# Designing an antibody Fv against archaeal ribosomal protein uL23

The target is uL23, a protein of the large ribosomal subunit in Archaea. The site spans several strands, with neighbouring helices and loops, and mixes hydrophobic and charged side chains.

Target sequence: MIKKPITTEKAIRLIETENIIVFEVSLKDSKETIKKEVEKTFNVKVNGINTLTRENKKIAFVKLDRKHPAIDIATKLGMI

Starting Fv: VH: QVQLQESGPGLVKPSETLSLTCTVSGFRMIYYLLHWVRQAPGKGLEWLGVIDGFEDTKYNTPFTSRLTISVDTSKNQFSLKLSSVTAADTAVYYCARDNDDDGAHWGQGTLVTVSS VL: EIVLTQSPDFQSVTPKEKVTITCRASQSVGSLLHWYQQKPDQSPKLLIKHATTLQSGIPSRFSGSGSGTDFTLTINSLEAEDAATYYCQQSYSSPYTFGQGTKLEIK

Folding the sequences together gives this model.
Amino acid sequence: MIKKPITTEKAIRLIETENIIVFEVSLKDSKETIKKEVEKTFNVKVNGINTLTRENKKIAFVKLDRKHPAIDIATKLGMI
Amino acid sequence: QVQLQESGPGLVKPSETLSLTCTVSGFRMIYYLLHWVRQAPGKGLEWLGVIDGFEDTKYNTPFTSRLTISVDTSKNQFSLKLSSVTAADTAVYYCARDNDDDGAHWGQGTLVTVSS
Amino acid sequence: EIVLTQSPDFQSVTPKEKVTITCRASQSVGSLLHWYQQKPDQSPKLLIKHATTLQSGIPSRFSGSGSGTDFTLTINSLEAEDAATYYCQQSYSSPYTFGQGTKLEIK
Repeated sequence: MIKKPITTEKAIRLIETENIIVFEVSLKDSKETIKKEVEKTFNVKVNGINTLTRENKKIAFVKLDRKHPAIDIATKLGMI
Repeated sequence: QVQLQESGPGLVKPSETLSLTCTVSGFRMIYYLLHWVRQAPGKGLEWLGVIDGFEDTKYNTPFTSRLTISVDTSKNQFSLKLSSVTAADTAVYYCARDNDDDGAHWGQGTLVTVSS
Repeated sequence: EIVLTQSPDFQSVTPKEKVTITCRASQSVGSLLHWYQQKPDQSPKLLIKHATTLQSGIPSRFSGSGSGTDFTLTINSLEAEDAATYYCQQSYSSPYTFGQGTKLEIK
């Protein structure tokens, strides 16, 4: 389950430079679960996911297909 | 190819600051947790602390007042400073990276001796 | 802080035998427990991630099991090259911690 977007300066830079949006997600979520949830929620194609876990928080780096600018999702979420 | 390499002085005087740098290649640091771990001669592994790509840090409890971990993405480096060292800080120091999906990768380690 | 206690501290084992090393956590770490092998004068090498996932390049004679507080590393048919010190490590909560190590020698 996607919990919230990560809105730090470096996370926002990834939107602009890499077409990557960063979320906090549930600890139990697999990359496949995160991919399906993002694709369904935002009607986009996900090209890749990296995750890391720290302090009982799971962070997902979600790279969108180039046809789906991550900045459009970030705008909808009020991140920028 | 993923690589991590520790560098810094091998000898440090008591009460001074131990300063080490880990130079990385073959991966983007922002996707990973970046760790420092040490091992005193003949002893087990001791986790010192971690920094992530957003520069958030956590330090092992005995080190919170003496340890600083930092990252410099422009140089592909992350660093350790440990102040007020004593002979108990003599160890091999390792840098390492990991995330949920990739296997952990470690540097070769560097011996730092604290001696008068 | 989560304390990891390994058993045994030391074991001398005949080649081709099965070796079992245990790791008990002072509180649940879920599946966020990992196994490392360290040979003299080398960096630790990750064998098993997330309790059970064998890492690329690690021989299939290594396996991991367990969840919560009790974990096991198994070497099924020991080889001479497996003489090393083995550590468990948790990444469930900061500070990350290692077990005290299990030194494995060949008879």

Binder residues are labelled heavy or light, and numbering is sequential along each chain. All structures and outcomes here come from computational prediction and assessment of the interface, rather than from measurement. Each design is compared with the current lead, initially the starting Fv.

## 1. Heavy D56->W

What happens when a small acid in CDR-H2 becomes a large aromatic?

Result: Predicted binding is improved, and this design becomes the current lead. The aspartate makes a backbone hydrogen bond to target R54, whereas tryptophan lies against target R54 and E55. Long charged side chains also offer nonpolar surface, which the broad ring probably exploits.

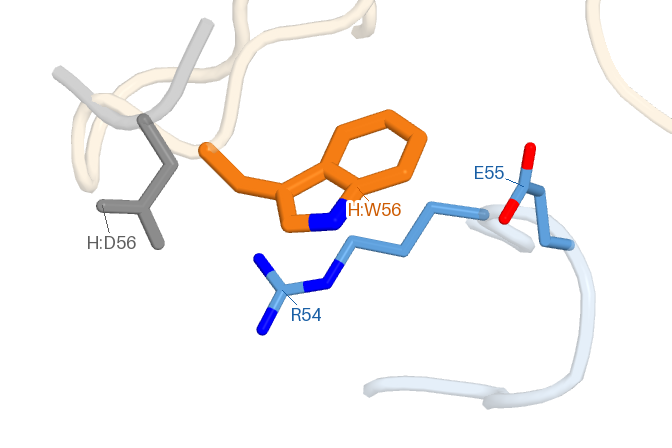
Heavy D56->W beside target R54 and E55, with the old side chain gray, the new one orange and target residues blue. Dashes in these pictures mark polar contacts in a single prediction; a bond that most other predictions lack is treated as absent in the text.

## 2. Heavy Y31->F + light Y92->K

How does the Fv fare if one tyrosine loses its hydroxyl and another becomes lysine?

Result: The pair is predicted to strengthen binding, and both substitutions carry forward. In CDR-H1, heavy Y31 touches target F61, while phenylalanine also reaches target I20, plausibly suiting this hydrophobic patch better. In CDR-L3, light Y92 only grazes target E55, and lysine rests against target N56. This comparison alone cannot divide the credit.

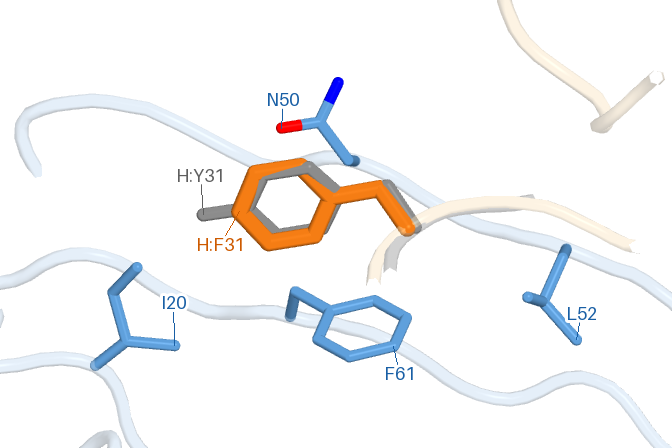
Heavy Y31->F with target I20, N50, L52 and F61.

## 3. Heavy A104->S

Does adding a hydroxyl in CDR-H3 matter?

Result: Predicted binding is essentially unchanged, so alanine stays. Neither residue makes lasting contact with the target, which likely explains the indifference.

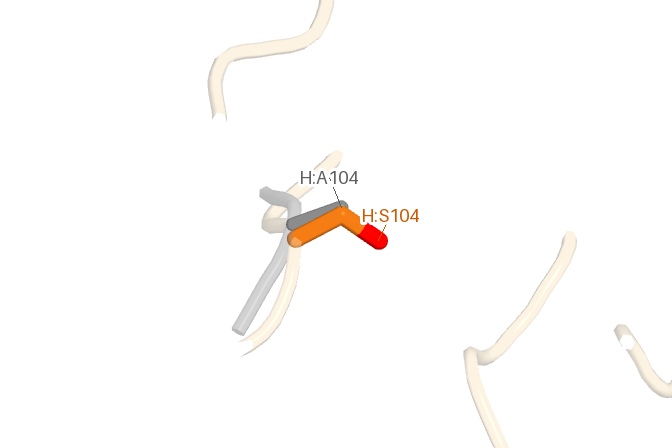
Heavy A104->S, with no target residue near enough to draw.

## 4. Heavy L33->Y + light S93->A

What follows from enlarging a CDR-H1 side chain while trimming one in CDR-L3?

Result: Predicted binding is sharply reduced, and neither substitution is kept. Heavy L33 sits against target L52 and R54. Tyrosine retains these contacts, reaches target T53 and hydrogen-bonds to the target backbone. However, heavy W56, N99 and D101 lose their packing against target E55, L52 and N50, respectively. Light A93 gives up the serine's faint contact with target E55.

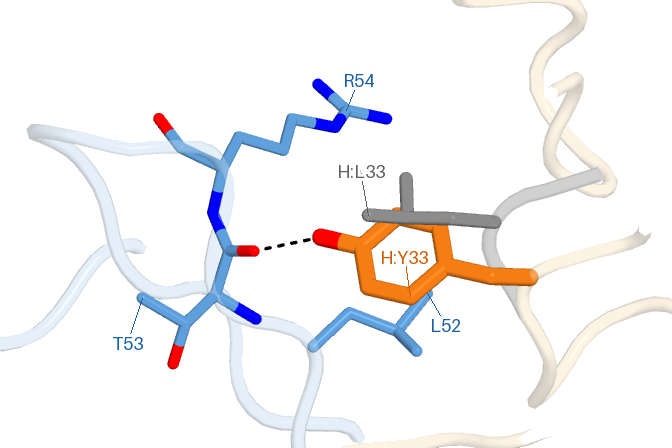
Heavy L33->Y with target L52, T53 and R54.

## 5. Light K92->Y

What if this CDR-L3 position returns to tyrosine?

Result: The design performs about equally in silico, and the current lead keeps lysine. Both side chains lean on target N56. The gain in design 2 therefore probably comes from heavy Y31->F.

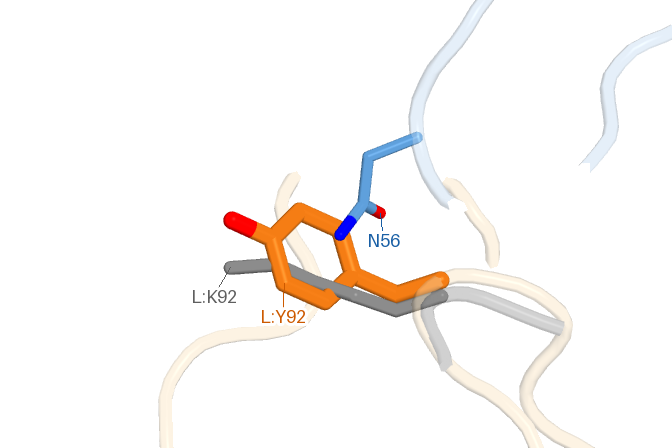
Light K92->Y beside target N56.

## 6. Heavy L33->Y

How does this CDR-H1 tyrosine behave on its own?

Result: It is computed to be strongly unfavorable, and leucine stays. The hydrogen bonds to the backbone of target T53 and R54 reappear, as do the packing losses elsewhere, so this substitution suffices to explain design 4. The larger ring may displace its neighbours at a cost that new hydrogen bonds cannot repay.

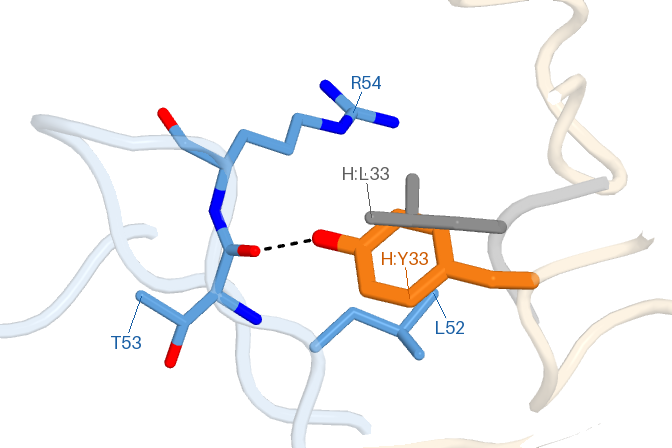
Heavy L33->Y alongside target L52, T53 and R54.

## 7. Heavy F54->V + light L32->F

What comes of removing a ring from CDR-H2 and adding one to CDR-L1?

Result: This design outperforms the current lead in silico and replaces it. Heavy F54 contacts target K10, A11 and F61, and valine trades the first of these for target V22, a more hydrophobic partner. Light F32 reaches target T53, where leucine has no stable contact. Elsewhere, heavy K58 gains a salt bridge to target E55, while heavy G53 loses its backbone hydrogen bond to target K10. Either substitution could contribute.

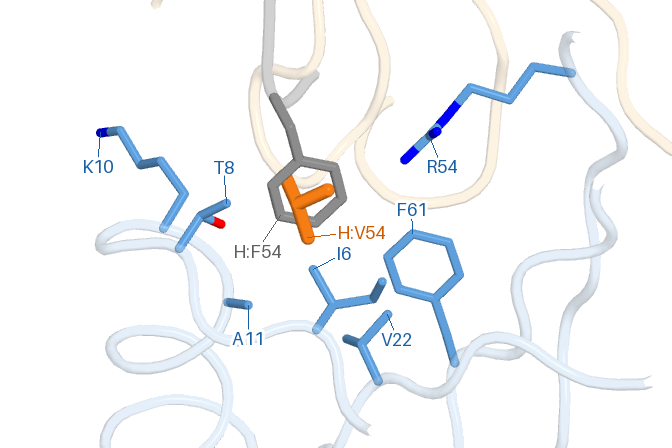
Heavy F54->V amid target residues including K10, A11, V22 and F61.

## 8. Heavy F31->L + heavy L33->I

How does CDR-H1 respond to two swaps that keep it hydrophobic?

Result: The design is much less likely to bind, by the model, and is set aside. Heavy L31 keeps the phenylalanine's contacts with target N50 and F61 but misses target I20. Heavy I33 touches target L52 and R54, just as leucine does, and the heavy K58 salt bridge disappears. The missing ring or the altered branching could be responsible, as neither is tested alone.

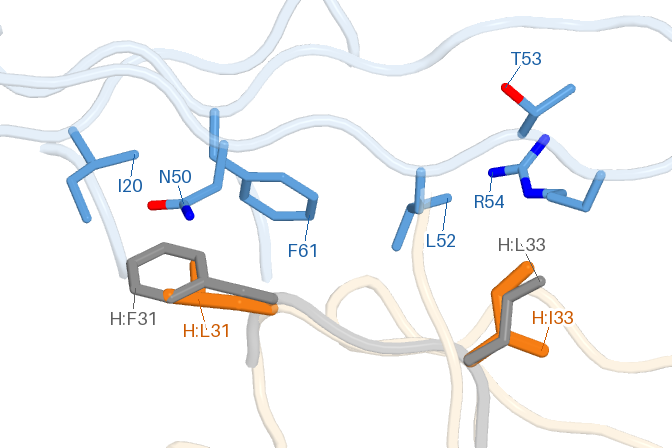
Heavy F31->L + heavy L33->I with target I20, N50, L52, T53, R54 and F61.

## 9. Heavy V54->F

What if phenylalanine returns to CDR-H2 while light F32 remains?

Result: The reversal is predicted to weaken binding, so valine stays. The ring regains target K10, and the heavy G53 hydrogen bond returns, but contact with target V22 is lost. Valine thus has value of its own, perhaps because a compact side chain fits better among target A11, V22 and F61.

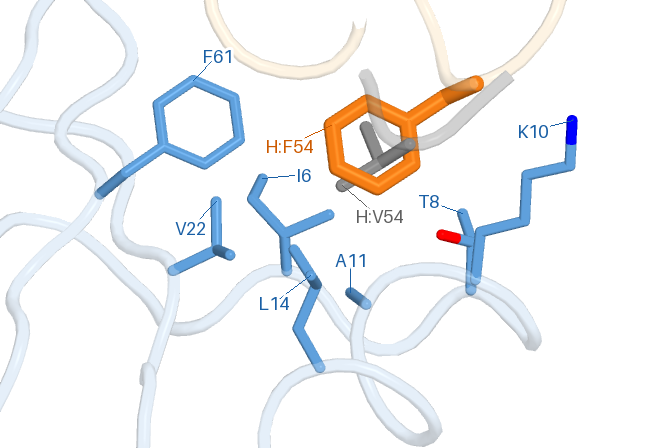
Heavy V54->F near target residues including K10, A11, L14, V22 and F61.

## 10. Heavy V54->F + heavy W56->D

And if both CDR-H2 positions revert to their starting residues?

Result: Predicted binding is greatly reduced, and the current lead stands. Phenylalanine again exchanges target V22 for K10, while aspartate replaces the tryptophan's packing against target R54 and E55 with a backbone hydrogen bond. The drop exceeds that of design 9, pointing to a separate contribution from heavy W56.

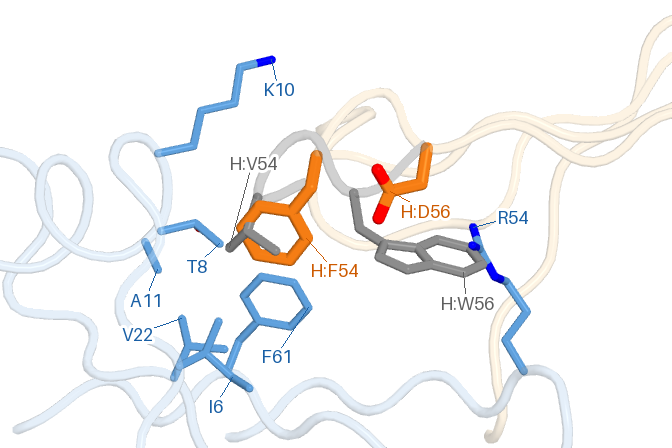
Heavy V54->F + heavy W56->D with target residues including K10, A11, V22, R54 and F61.

## 11. Heavy F31->H + heavy W56->H

What do smaller, more polar rings do at these CDR-H1 and CDR-H2 positions?

Result: The pair underperforms in silico and is not kept. Heavy H31 hydrogen-bonds to target N50 but loses target I20. Heavy H56 still lies against target R54, but meets target E55 through a hydrogen bond in place of packing. Both trade nonpolar contact for polar bonds, apparently a poor exchange, though their shares of the loss are unknown.

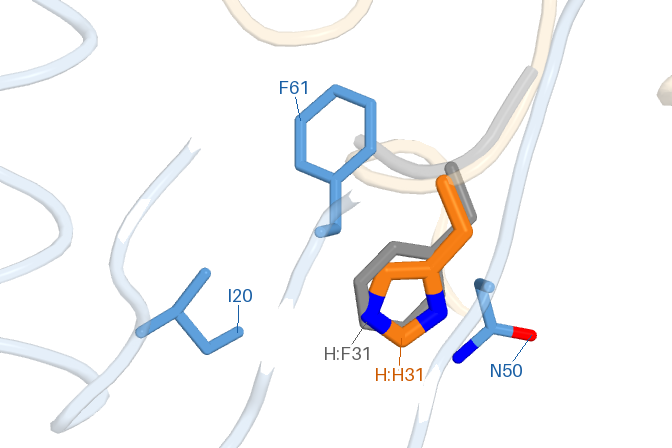
Heavy F31->H with target I20, N50 and F61.

## 12. Heavy R28->N + heavy N99->Q

What is the effect of removing a CDR-H1 charge and lengthening a CDR-H3 amide?

Result: Predicted binding is about unchanged, and neither substitution is adopted. Heavy N28 loses the arginine's salt bridge to target E18. Heavy N99 rests on target L52, whereas glutamine only brushes that area. New contacts, including heavy I30 against target L14 and F61, may compensate, or the lost ones may matter little.

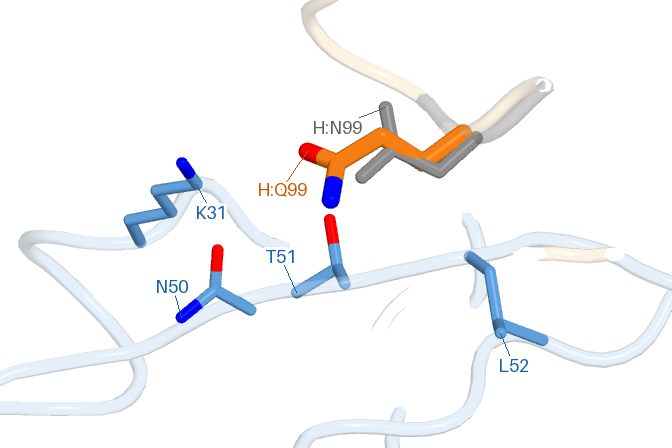
Heavy N99->Q with target K31, N50, T51 and L52.

## 13. Heavy W56->S

How does a small hydroxyl side chain compare with the CDR-H2 tryptophan?

Result: Serine is predicted to weaken binding substantially, so tryptophan stays. Serine hydrogen-bonds to target R54, but the packing across target R54 and E55 is gone. Together with the aspartate and histidine designs, this suggests that broad surface coverage is what counts here.

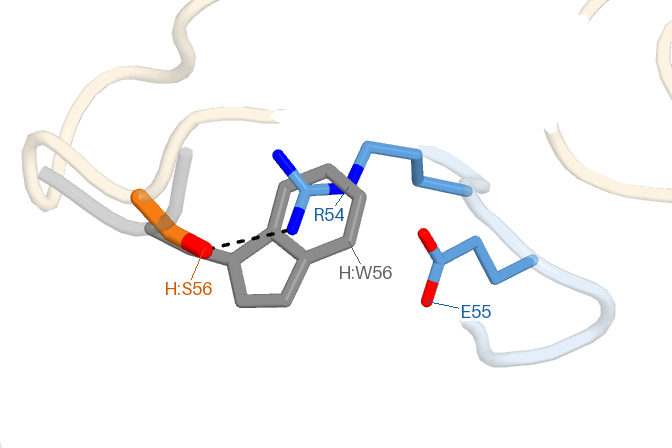
Heavy W56->S beside target R54 and E55.

## 14. Heavy K58->N

Does it matter if this CDR-H2 lysine becomes a neutral amide?

Result: The substitution is computed to be roughly neutral, and lysine remains. Its salt bridge to target E55 becomes a hydrogen bond to the same residue, so a polar partner seems sufficient.

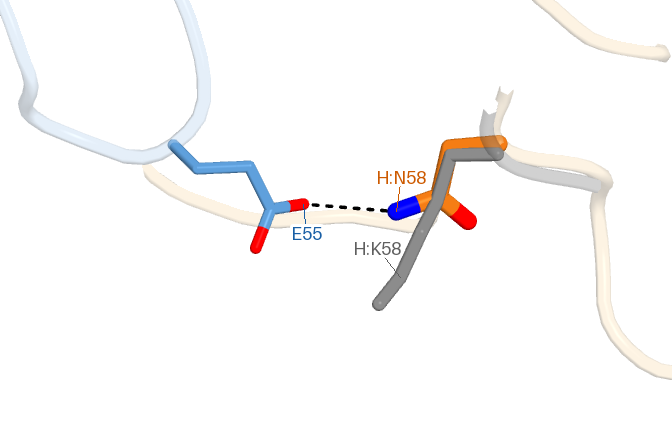
Heavy K58->N beside target E55.

## 15. Heavy D52->W

What happens when another CDR-H2 aspartate becomes tryptophan?

Result: By the model, this design is far less likely to bind, and aspartate stays. Tryptophan touches target L52, R54 and I59 but sacrifices the salt bridge to target R54. Heavy V54 also loses target V22, and heavy W56 loses target E55. Both lost charge pairing and crowding are plausible causes.

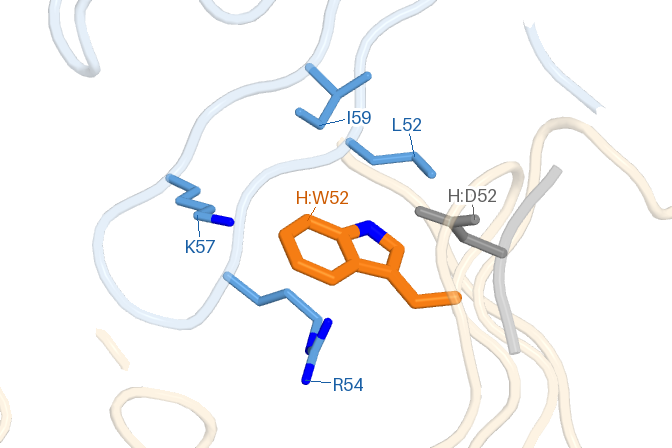
Heavy D52->W with target L52, R54, K57 and I59.

## The final design

Design 7 is the best overall, with predicted binding greatly improved over the start and a confidently modelled interface. It carries heavy Y31->F + heavy F54->V + heavy D56->W + light L32->F + light Y92->K.

Final Fv: VH: QVQLQESGPGLVKPSETLSLTCTVSGFRMIFYLLHWVRQAPGKGLEWLGVIDGVEWTKYNTPFTSRLTISVDTSKNQFSLKLSSVTAADTAVYYCARDNDDDGAHWGQGTLVTVSS VL: EIVLTQSPDFQSVTPKEKVTITCRASQSVGSFLHWYQQKPDQSPKLLIKHATTLQSGIPSRFSGSGSGTDFTLTINSLEAEDAATYYCQQSKSSPYTFGQGTKLEIK

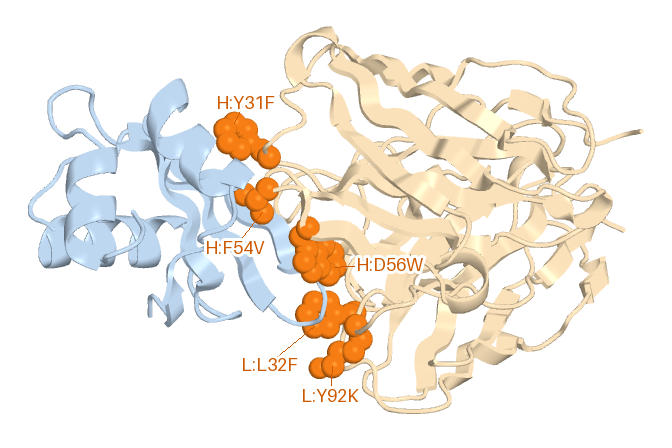
The whole final complex, with the target pale blue, the binder pale orange and side chains that differ from the start as orange spheres.

## What this target wants from a binder

The predictions favor closely fitted nonpolar side chains in CDR-H1 and CDR-H2: a broad tryptophan at heavy 56 over target R54 and E55, a compact valine at heavy 54 against target A11, V22 and F61, and probably phenylalanine at heavy 31 against target I20 and F61. They also favor keeping leucine at heavy 33 and aspartate at heavy 52, which meet target R54 through packing and charge, respectively.

Heavy D100 hydrogen-bonds to target T51 and T53, and heavy E55 and D101 form salt bridges with target K10 and K31, but these positions are untested. Light F32 is never changed on its own. Heavy 58, heavy 104 and light 92 tolerate the alternatives tried, as do heavy 28 and 99 when changed together.

The predictions argue against bulky rings at heavy 33, 52 and 54, and against small polar residues at heavy 56. On this surface, an added hydrogen bond appears to be a poor return for disturbed packing.